# An antibody Fv against a Nostoc pentapeptide repeat protein

The target was a pentapeptide repeat-containing protein from an unclassified Nostoc.

Target sequence: MRGVDLCNINLEGSILIIDLSGAILRKANLRNTLWGDHCSCQEADFSGSDFTGINNESSCVFLRCNFSNTIWNQADLWQSTFEDCDLTDVNFDNADFSEVKLYG

Starting heavy and light chains, each numbered sequentially: VH: EVQLQQSGPELEKPGASVKISCKASGYVSKYLVFNWVKQSNGKSLEWIGNIDLEDGETSYNQKFKGRATLTVDKSSSTAYMQLKSLTSEDSAVYYCARSRKGRALFRYWGQGTTLTVSS VL: DIQMTQSPASLSASVGETVTITCRASKNIDKKLAWYQQKQGKSPQLLVYNANLRKEGVPSRFSGSGSGTQFSLKINSLQPEDFGSYYCQHLDEYLTTFGGGTKLEIK

Backbone model:
């Protein structure tokens, strides 16, 4: 998926089990998505995207992704990892951040 | 779509055994835990036990230990609950529900299986 | 061995009213509590977890609160579709327990 332009894509309610590394998903609608195991996500650009209500079922690892200006309202992020991600101006209102690891 | 599909209604005699199935589909993770819940008289909920899909480890409510047996078929992502030595008090709706290993949050439920035990 | 005492057992209210259902744990369970709604003839559905976090898609008129041993589910501005039964659950992977339930009838 490196360099693939998926800006403004509507994936609401989808089950995500593919490798999104290197993808460009700026301002995407990712509401109520389920993020499965073995989902590798490195160096993806999610800036401005809406993650409201996501479920990270399998504790995905996000590595060097851009999450600036994203919304995570009511997200269930239990045991997720964010390594070296851009979290500038992120909104985590009512998110479950129990056991989340953050760098940045 | 994440889904739990249970086997159909059962009618049994006292003293018999019954085996109810619950198949997970849509998305199946290595963290999936099947839970079984009895609902009596359309009202009270009782947790029976759970089973880990990956390794088959079980936990039981003491009230059901020795009478309920939980098993799983990993290749088909299907859990089974066997209940033996049935009495009329076992007449109920039985639900499976899935949780993620590490917490008992029942995010998805099967449709329920009605068991009727009568002479 | 944690008992969940839920009250009231039944409740009648009119559309537009605000109701509160309570659940008491016999021991401190921190915020390890969930609320479920069961509409007539359907499976239970998750509303609230970790005492106060709404599952996505659950209307904001549902709010959970509490910690330790005392918990509440508040339903503001009741709607006709809110009719049904409500259950609290102690979130314990090895021995989870439910409250006795509250049947909510709309006048």
């Amino acid at each position: 998926m490196r360099g693939v332009d998926l800006c403004n894509i509507n994936l609401e309610g989808s089950i995500l089990i593919i490798d999104l590394s290197g993808a460009i998903l700026r301002k995407a609608n990712l509401r109520n998505t389920l993020w499965g195991d073995h989902c590798s996500c490195q160096e993806a650009d999610f800036s401005g995207s809406d993650f409201t209500g996501i479920n990270n079922e399998s504790s995905c690892v996000f590595l060097r992704c851009n999450f600036s200006n994203t919304i995570w309202n009511q997200a269930d992020l239990w045991q997720s990892t964010f390594e070296d991600c851009d979290l500038t101006d992120v909104n985590f209102d009512n998110a479950d951040f129990s056991e989340v690891k953050l760098y940045g | 779509e994440v889904q739990l599909q249970q086997s159909g209604p059962e009618l049994e005699k006292p003293g018999a055994s019954v085996k109810i199935s619950c198949k997970a589909s849509g998305y199946v993770s290595k963290y999936l835990v099947f839970n079984w819940v009895k609902q009596s008289n359309g009202k009270s909920l009782e947790w029976i036990g759970n089973i880990d899909l990956e390794d088959g480890e079980t936990s039981y409510n003491q009230k059901f230990k020795g009478r309920a047996t939980l098993t799983v078929d990993k290749s088909s992502s299907t859990a089974y609950m066997q209940l033996k030595s049935l009495t009329s008090e076992d007449s109920a709706v039985y639900y499976c529900a899935r949780s993620r290993k590490g917490r008992a949050l029942f995010r998805y439920w099967g449709q329920g299986t009605t068991l009727t035990v009568s002479s | 061995d944690i008992q969940m005492t839920q009250s009231p057992a039944s409740l009648s209210a009119s559309v537009g009213e605000t109701v509160t259902i309570t659940c008491r744990a016999s021991k401190n369970i921190d915020k390890k509590l969930a609320w479920y709604q069961q509409k007539q003839g359907k499976s239970p559905q998750l509303l609230v977890y970790n005492a106060n976090l709404r599952k996505e898609g659950v209307p904001s008129r549902f709010s959970g609160s509490g910690s330790g041993t005392q918990f509440s589910l508040k339903i503001n501005s009741l709607q006709p579709e809110d009719f049904g039964s409500y259950y609290c659950q102690h979130l314990d992977e090895y021995l989870t327990t439910f409250g006795g339930g509250t049947k909510l009838e709309i006048k």

All structures here were computer models, and every binding outcome was a prediction drawn from them, not a measurement.

## Light CDR2 and heavy CDR3

Computationally, the candidate carrying light Arg54→Leu bound comparably to the running best, then the starting design. This CDR2 arginine had only grazed target Gln74, and leucine packed against it. Trading charge for a little nonpolar contact apparently made little difference, so arginine stayed.

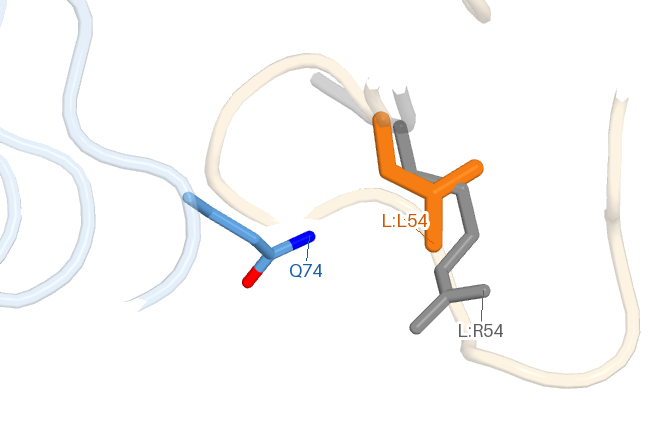
Light Arg54→Leu beside target Gln74, with the old side chain gray, the new one orange and the target blue. Here and below, any dashes link polar atoms that lie close in one sampled model; the text counts only contacts that most of the models share.

The heavy Arg107→Gln variant probably bound far less strongly. In CDR3, Arg107 had packed against target Asn55 and formed a salt bridge with Asp76, whereas the variant could not be placed reliably on the target. Glutamine can hydrogen-bond but is shorter and neutral, which suggested that Asp76 needed a positive partner within reach.

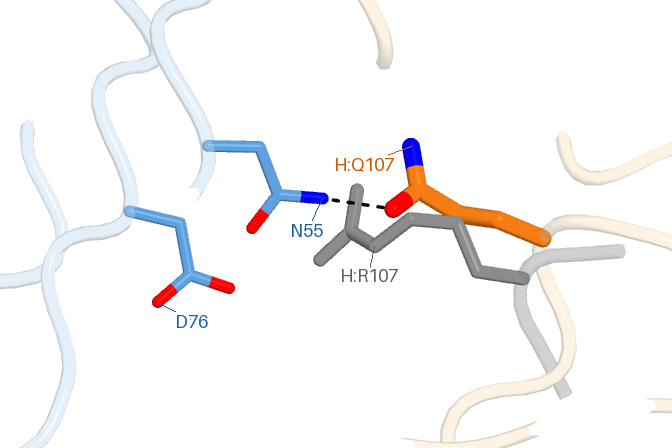
Heavy Arg107→Gln with target Asn55 and Asp76.

If tested, heavy Tyr108→Lys would be expected to fall far behind the running best. The tyrosine, at the end of CDR3, had merely brushed target Leu34 and Asn55, yet with lysine no dependable complex emerged. Such faint contacts did not explain the loss; perhaps the ring helped support the loop.

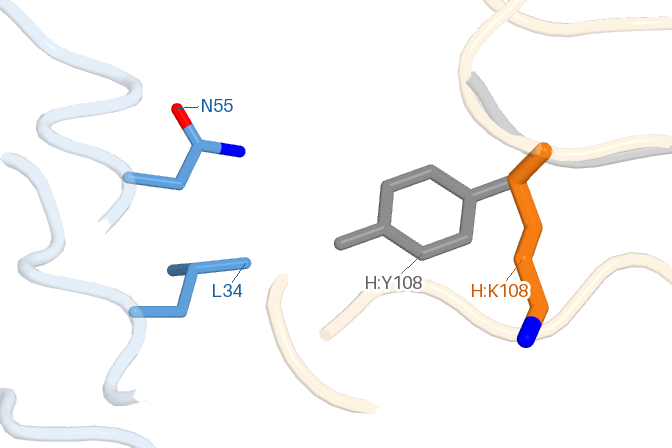
Heavy Tyr108→Lys, overlaid on the earlier pose, with target Leu34 and Asn55.

Heavy Arg100→Tyr was a probable impairment, and a large one. This CDR3 arginine had lain against target Glu57, Ser58 and Trp78, hydrogen-bonding to Ser59 and to the backbones of Glu57 and Trp78. The variant had no convincing binding mode. A rigid phenol presumably could not replace a flexible side chain that donates hydrogen bonds in several directions.

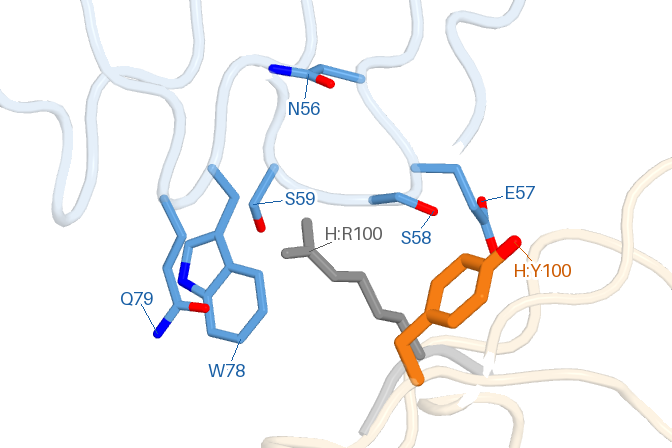
Heavy Arg100→Tyr, overlaid on the earlier pose, with target Glu57, Ser58, Ser59 and Trp78.

## Heavy CDR1

For heavy Ser29→Glu, the predicted effect on binding was strongly unfavorable. Serine had sat just within reach of target Asp37, Glu57 and Ser58, and the glutamate variant found no settled position. A longer, negative side chain beside those carboxylates would plausibly bring both crowding and repulsion.

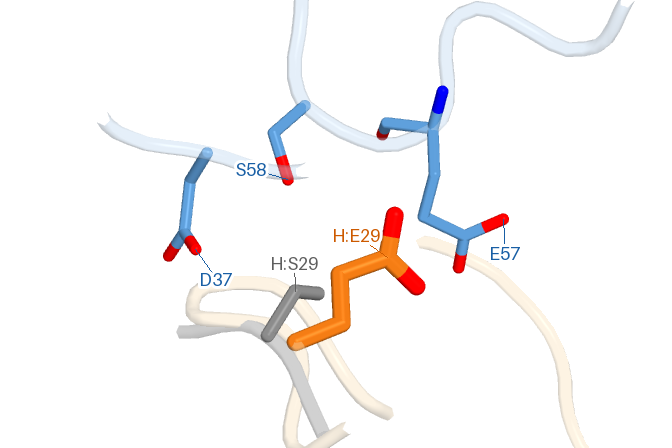
Heavy Ser29→Glu, overlaid on the earlier pose, with target Asp37, Glu57 and Ser58.

In the models, the candidate with heavy Tyr31→Asn bound about as well as the running best. Tyrosine had packed against target Ser58, while asparagine only skimmed Glu57 and Ser58. The ring's packing therefore seemed dispensable, at least with a small polar replacement. Tyrosine was retained.

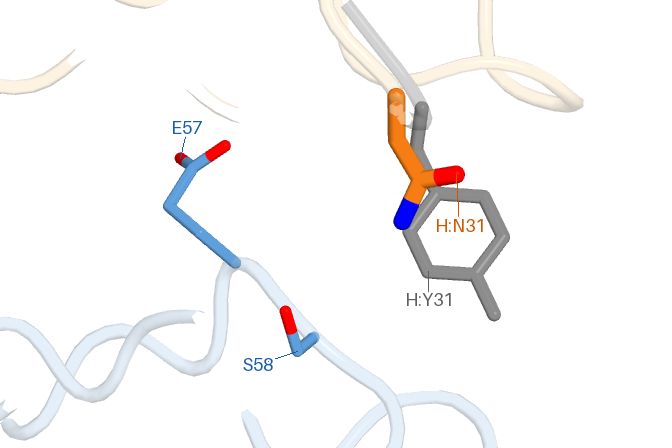
Heavy Tyr31→Asn with target Glu57 and Ser58.

The heavy Tyr27→Leu variant probably bound much more weakly. Tyr27 had nestled against target Ile15, Ile17, Leu34, Gly36 and Glu57, with hydrogen bonds to Ser58 and to both the side chain and backbone of Asp37. Leucine gave no trustworthy complex. It kept the hydrophobicity, but the site likely also wanted the ring's reach and its hydroxyl.

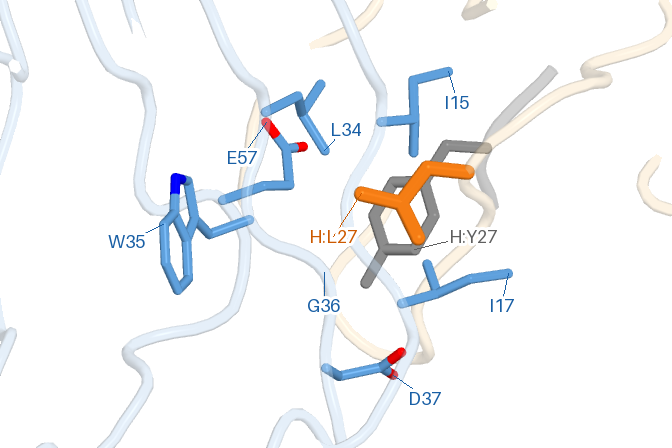
Heavy Tyr27→Leu, overlaid on the earlier pose, with target Ile15, Ile17, Leu34 and Asp37.

Heavy Ser29→Gly was expected to come out ahead of the running best, and it was carried forward. Of serine's faint contacts with target Asp37, Glu57 and Ser58, only a touch on Asp37 remained, so the contacts alone did not explain the gain. Together with the glutamate result, it suggested that the loop preferred minimal bulk here, or benefited from glycine's backbone freedom.

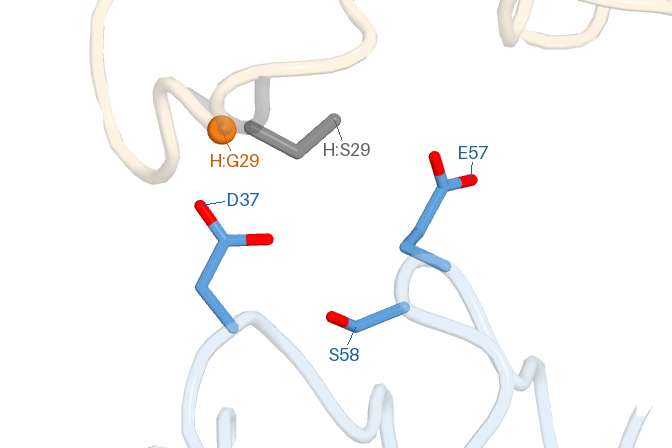
Heavy Ser29→Gly with target Asp37, Glu57 and Ser58.

## The light-chain framework and loops

Light Tyr49→Asn amounted to a probable severe impairment. This framework tyrosine, just before CDR2, had packed against target Asp96, and the asparagine variant could not be positioned with confidence. A short amide offers much less surface than a ring and may have left a gap.

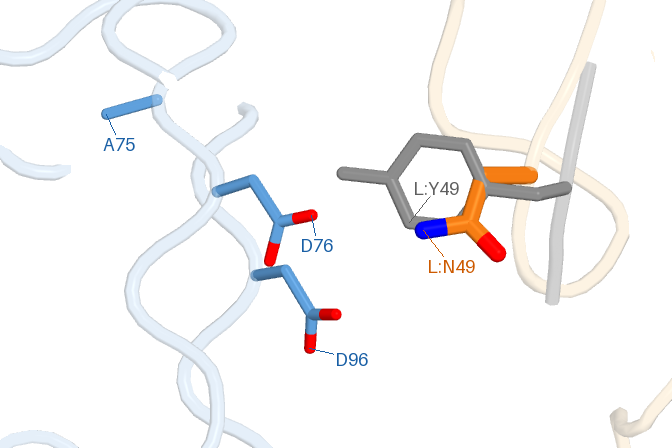
Light Tyr49→Asn, overlaid on the earlier pose, with target Ala75, Asp76 and Asp96.

For light Tyr49→Trp, the computed verdict on binding was favorable, and this candidate became the running best. Where tyrosine had packed only on target Asp96, the indole also covered Ala75 and Asp76, although light Glu56 lost its packing on target Gly53. The order of asparagine, tyrosine and tryptophan implied that this position rewarded broad aromatic surface.

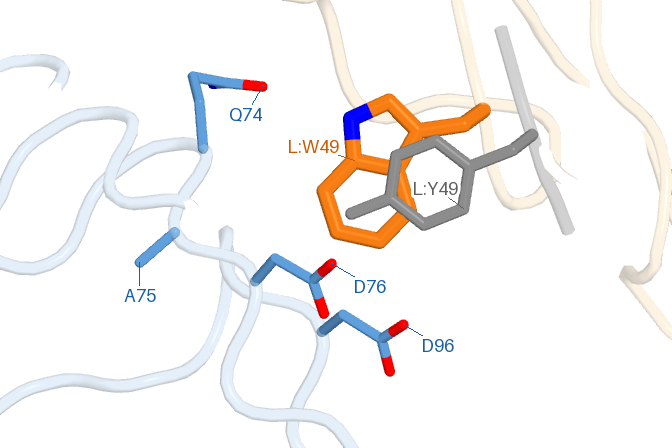
Light Tyr49→Trp with target Ala75, Asp76 and Asp96.

Computationally, the candidate carrying light Glu56→His compared favorably with the running best and replaced it. In the tryptophan background, this CDR2 glutamate had formed a salt bridge with target Arg31 and packed on Asn32. Histidine gave up the bridge, kept Asn32, packed on Gly53 and hydrogen-bonded to Gln74.

Elsewhere, light Trp49 gained a hydrogen bond to target Asp96, heavy Arg107 shifted its packing from target Asn55 to Asp76, and the backbone of light Arg54 lost a hydrogen bond to target Gln74. A compact polar ring may have suited this patch better, and shedding a negative charge may have helped against an acidic target.

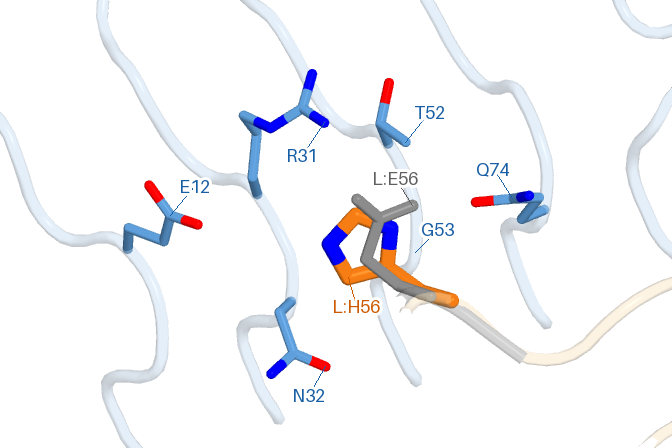
Light Glu56→His with target Arg31, Asn32, Gly53 and Gln74.

The light His56→Asn variant probably bound far less tightly. Histidine's contacts with target Asn32, Gly53 and Gln74 disappeared. Asparagine lay elsewhere, packing on Gln79 and Lys101, bonding to the Glu99 backbone and using its own backbone to bond to Gln79. Hydrogen-bonding ability alone seemed insufficient to hold the original site; the shorter amide may have lacked the reach or packing surface.

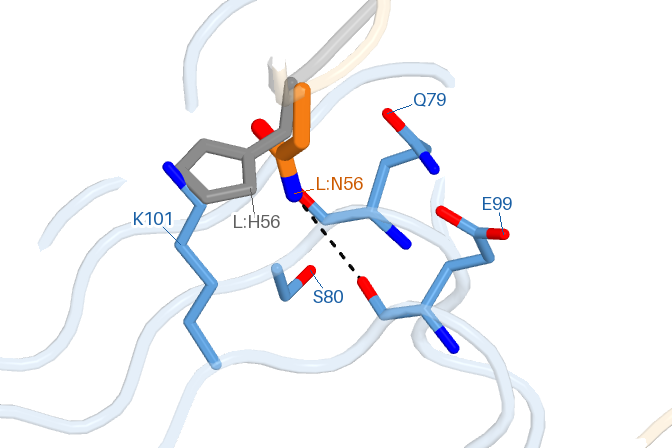
Light His56→Asn, with the earlier binder overlaid on the new pose, near target Gln79, Glu99 and Lys101.

If tested, light Leu95→Ser would be expected to finish level with the running best. Neither side chain at this CDR3 position made lasting contact with the target, which probably explained the indifference. Leucine stayed.

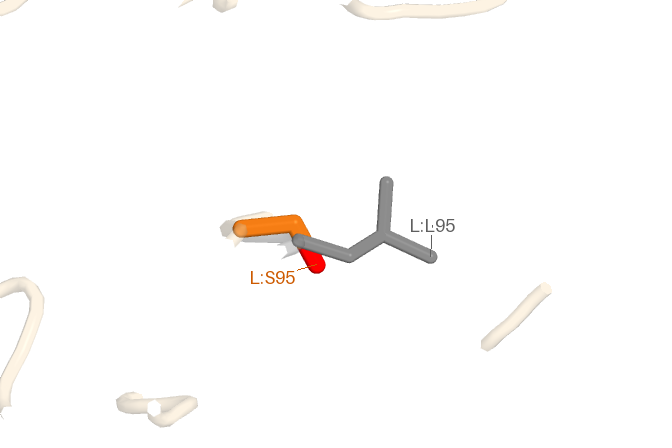
Light Leu95→Ser, with no target residue close enough to be drawn.

Light Leu53→Val was a probable impairment, and a heavy loss. In CDR2, leucine had packed against target Asn94, Ala95 and Asp96. With valine the binder shifted, leaving this residue grazing Ser58 and Ser59. On the heavy chain, Arg98 lost its salt bridge to target Glu57, Arg100 its hydrogen bond to Gln79, and Arg107 its packing on Asp76. Shorter and branched nearer the backbone, valine perhaps could not brace the complex as leucine had.

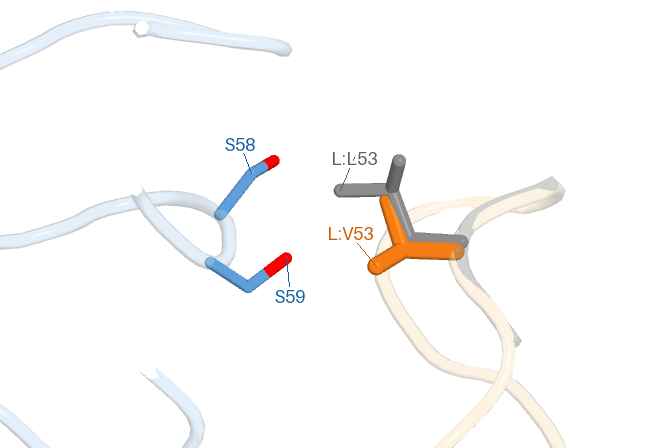
Light Leu53→Val, with the earlier binder overlaid on the new pose, near target Ser58 and Ser59.

## The heavy-chain loops

For heavy Tyr31→Phe, the predicted effect on binding was unfavorable. Both rings packed on target Ser58, while light Trp49 gained packing on target Gln74 and heavy Arg107 lost packing on Asp76. These changes offered no clear explanation. Since asparagine had been tolerated, albeit in an earlier background, this CDR1 position may have preferred a polar group to a bare ring.

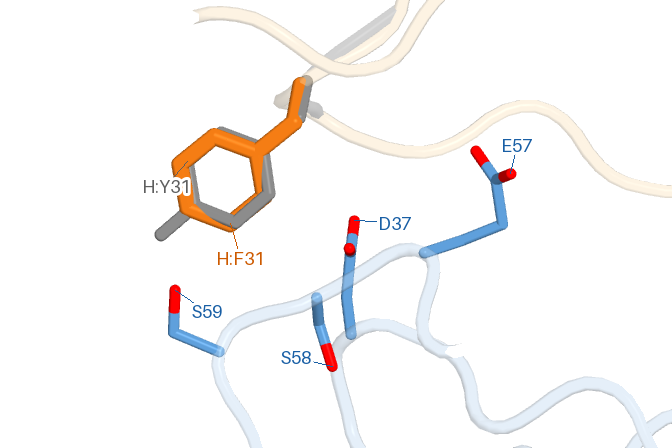
Heavy Tyr31→Phe with target Asp37, Glu57, Ser58 and Ser59.

In the models, the candidate carrying heavy Arg103→Gly bound far worse than the running best. This CDR3 arginine had formed salt bridges with target Asp76 and Asp96 while packing on Trp78; glycine made no steady contact. Heavy Arg100 turned to target Asp76 and the Asn56 backbone, abandoning its hydrogen bonds to Ser59, Gln79 and the Glu57 backbone, and heavy Arg107 regained packing on target Asn55. The rearrangement apparently could not replace a cation spanning both aspartates.

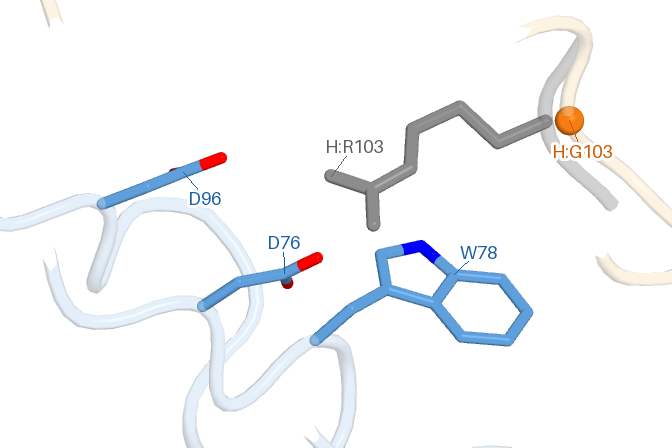
Heavy Arg103→Gly with target Asp76, Trp78 and Asp96.

## The assembled interface

The best design overall carried three substitutions: heavy Ser29→Gly, light Tyr49→Trp and light Glu56→His. It was predicted to bind far better than the starting design, with a confidently modeled interface.

Final sequences: VH: EVQLQQSGPELEKPGASVKISCKASGYVGKYLVFNWVKQSNGKSLEWIGNIDLEDGETSYNQKFKGRATLTVDKSSSTAYMQLKSLTSEDSAVYYCARSRKGRALFRYWGQGTTLTVSS VL: DIQMTQSPASLSASVGETVTITCRASKNIDKKLAWYQQKQGKSPQLLVWNANLRKHGVPSRFSGSGSGTQFSLKINSLQPEDFGSYYCQHLDEYLTTFGGGTKLEIK

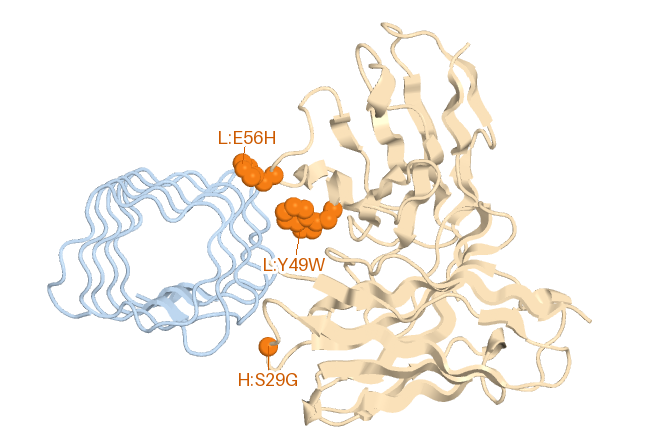
The final complex, with the target pale blue, the binder pale orange and the substituted positions shown as orange spheres.

The predictions favored a positively charged heavy CDR3 against the target's acidic loops: Arg103 between target Asp76 and Asp96, Arg107 on Asp76, and Arg100 along Glu57, Ser59 and Trp78. Heavy Arg98 paired with target Glu57 but was never varied. In heavy CDR1, they favored Tyr27, with its ring on the hydrophobic patch of target Ile15, Ile17 and Leu34 and its hydroxyl available to Asp37, along with glycine at 29 and tyrosine or asparagine at 31.

On the light chain, the models preferred a large aromatic at 49 over target Ala75, Asp76 and Asp96, leucine at 53 against Asn94 through Asp96, and histidine at 56 among Asn32, Gly53 and Gln74. Light Asn50, also unvaried, hydrogen-bonded to target Asp96. Light 54 and 95 each tolerated the one substitution tried.

The predictions argued against neutralizing the tested CDR3 arginines, putting an acid at heavy 29, lysine at heavy 108 or phenylalanine at heavy 31, and shrinking heavy 27 or light 49, 53 or 56, even when the replacement looked conservative.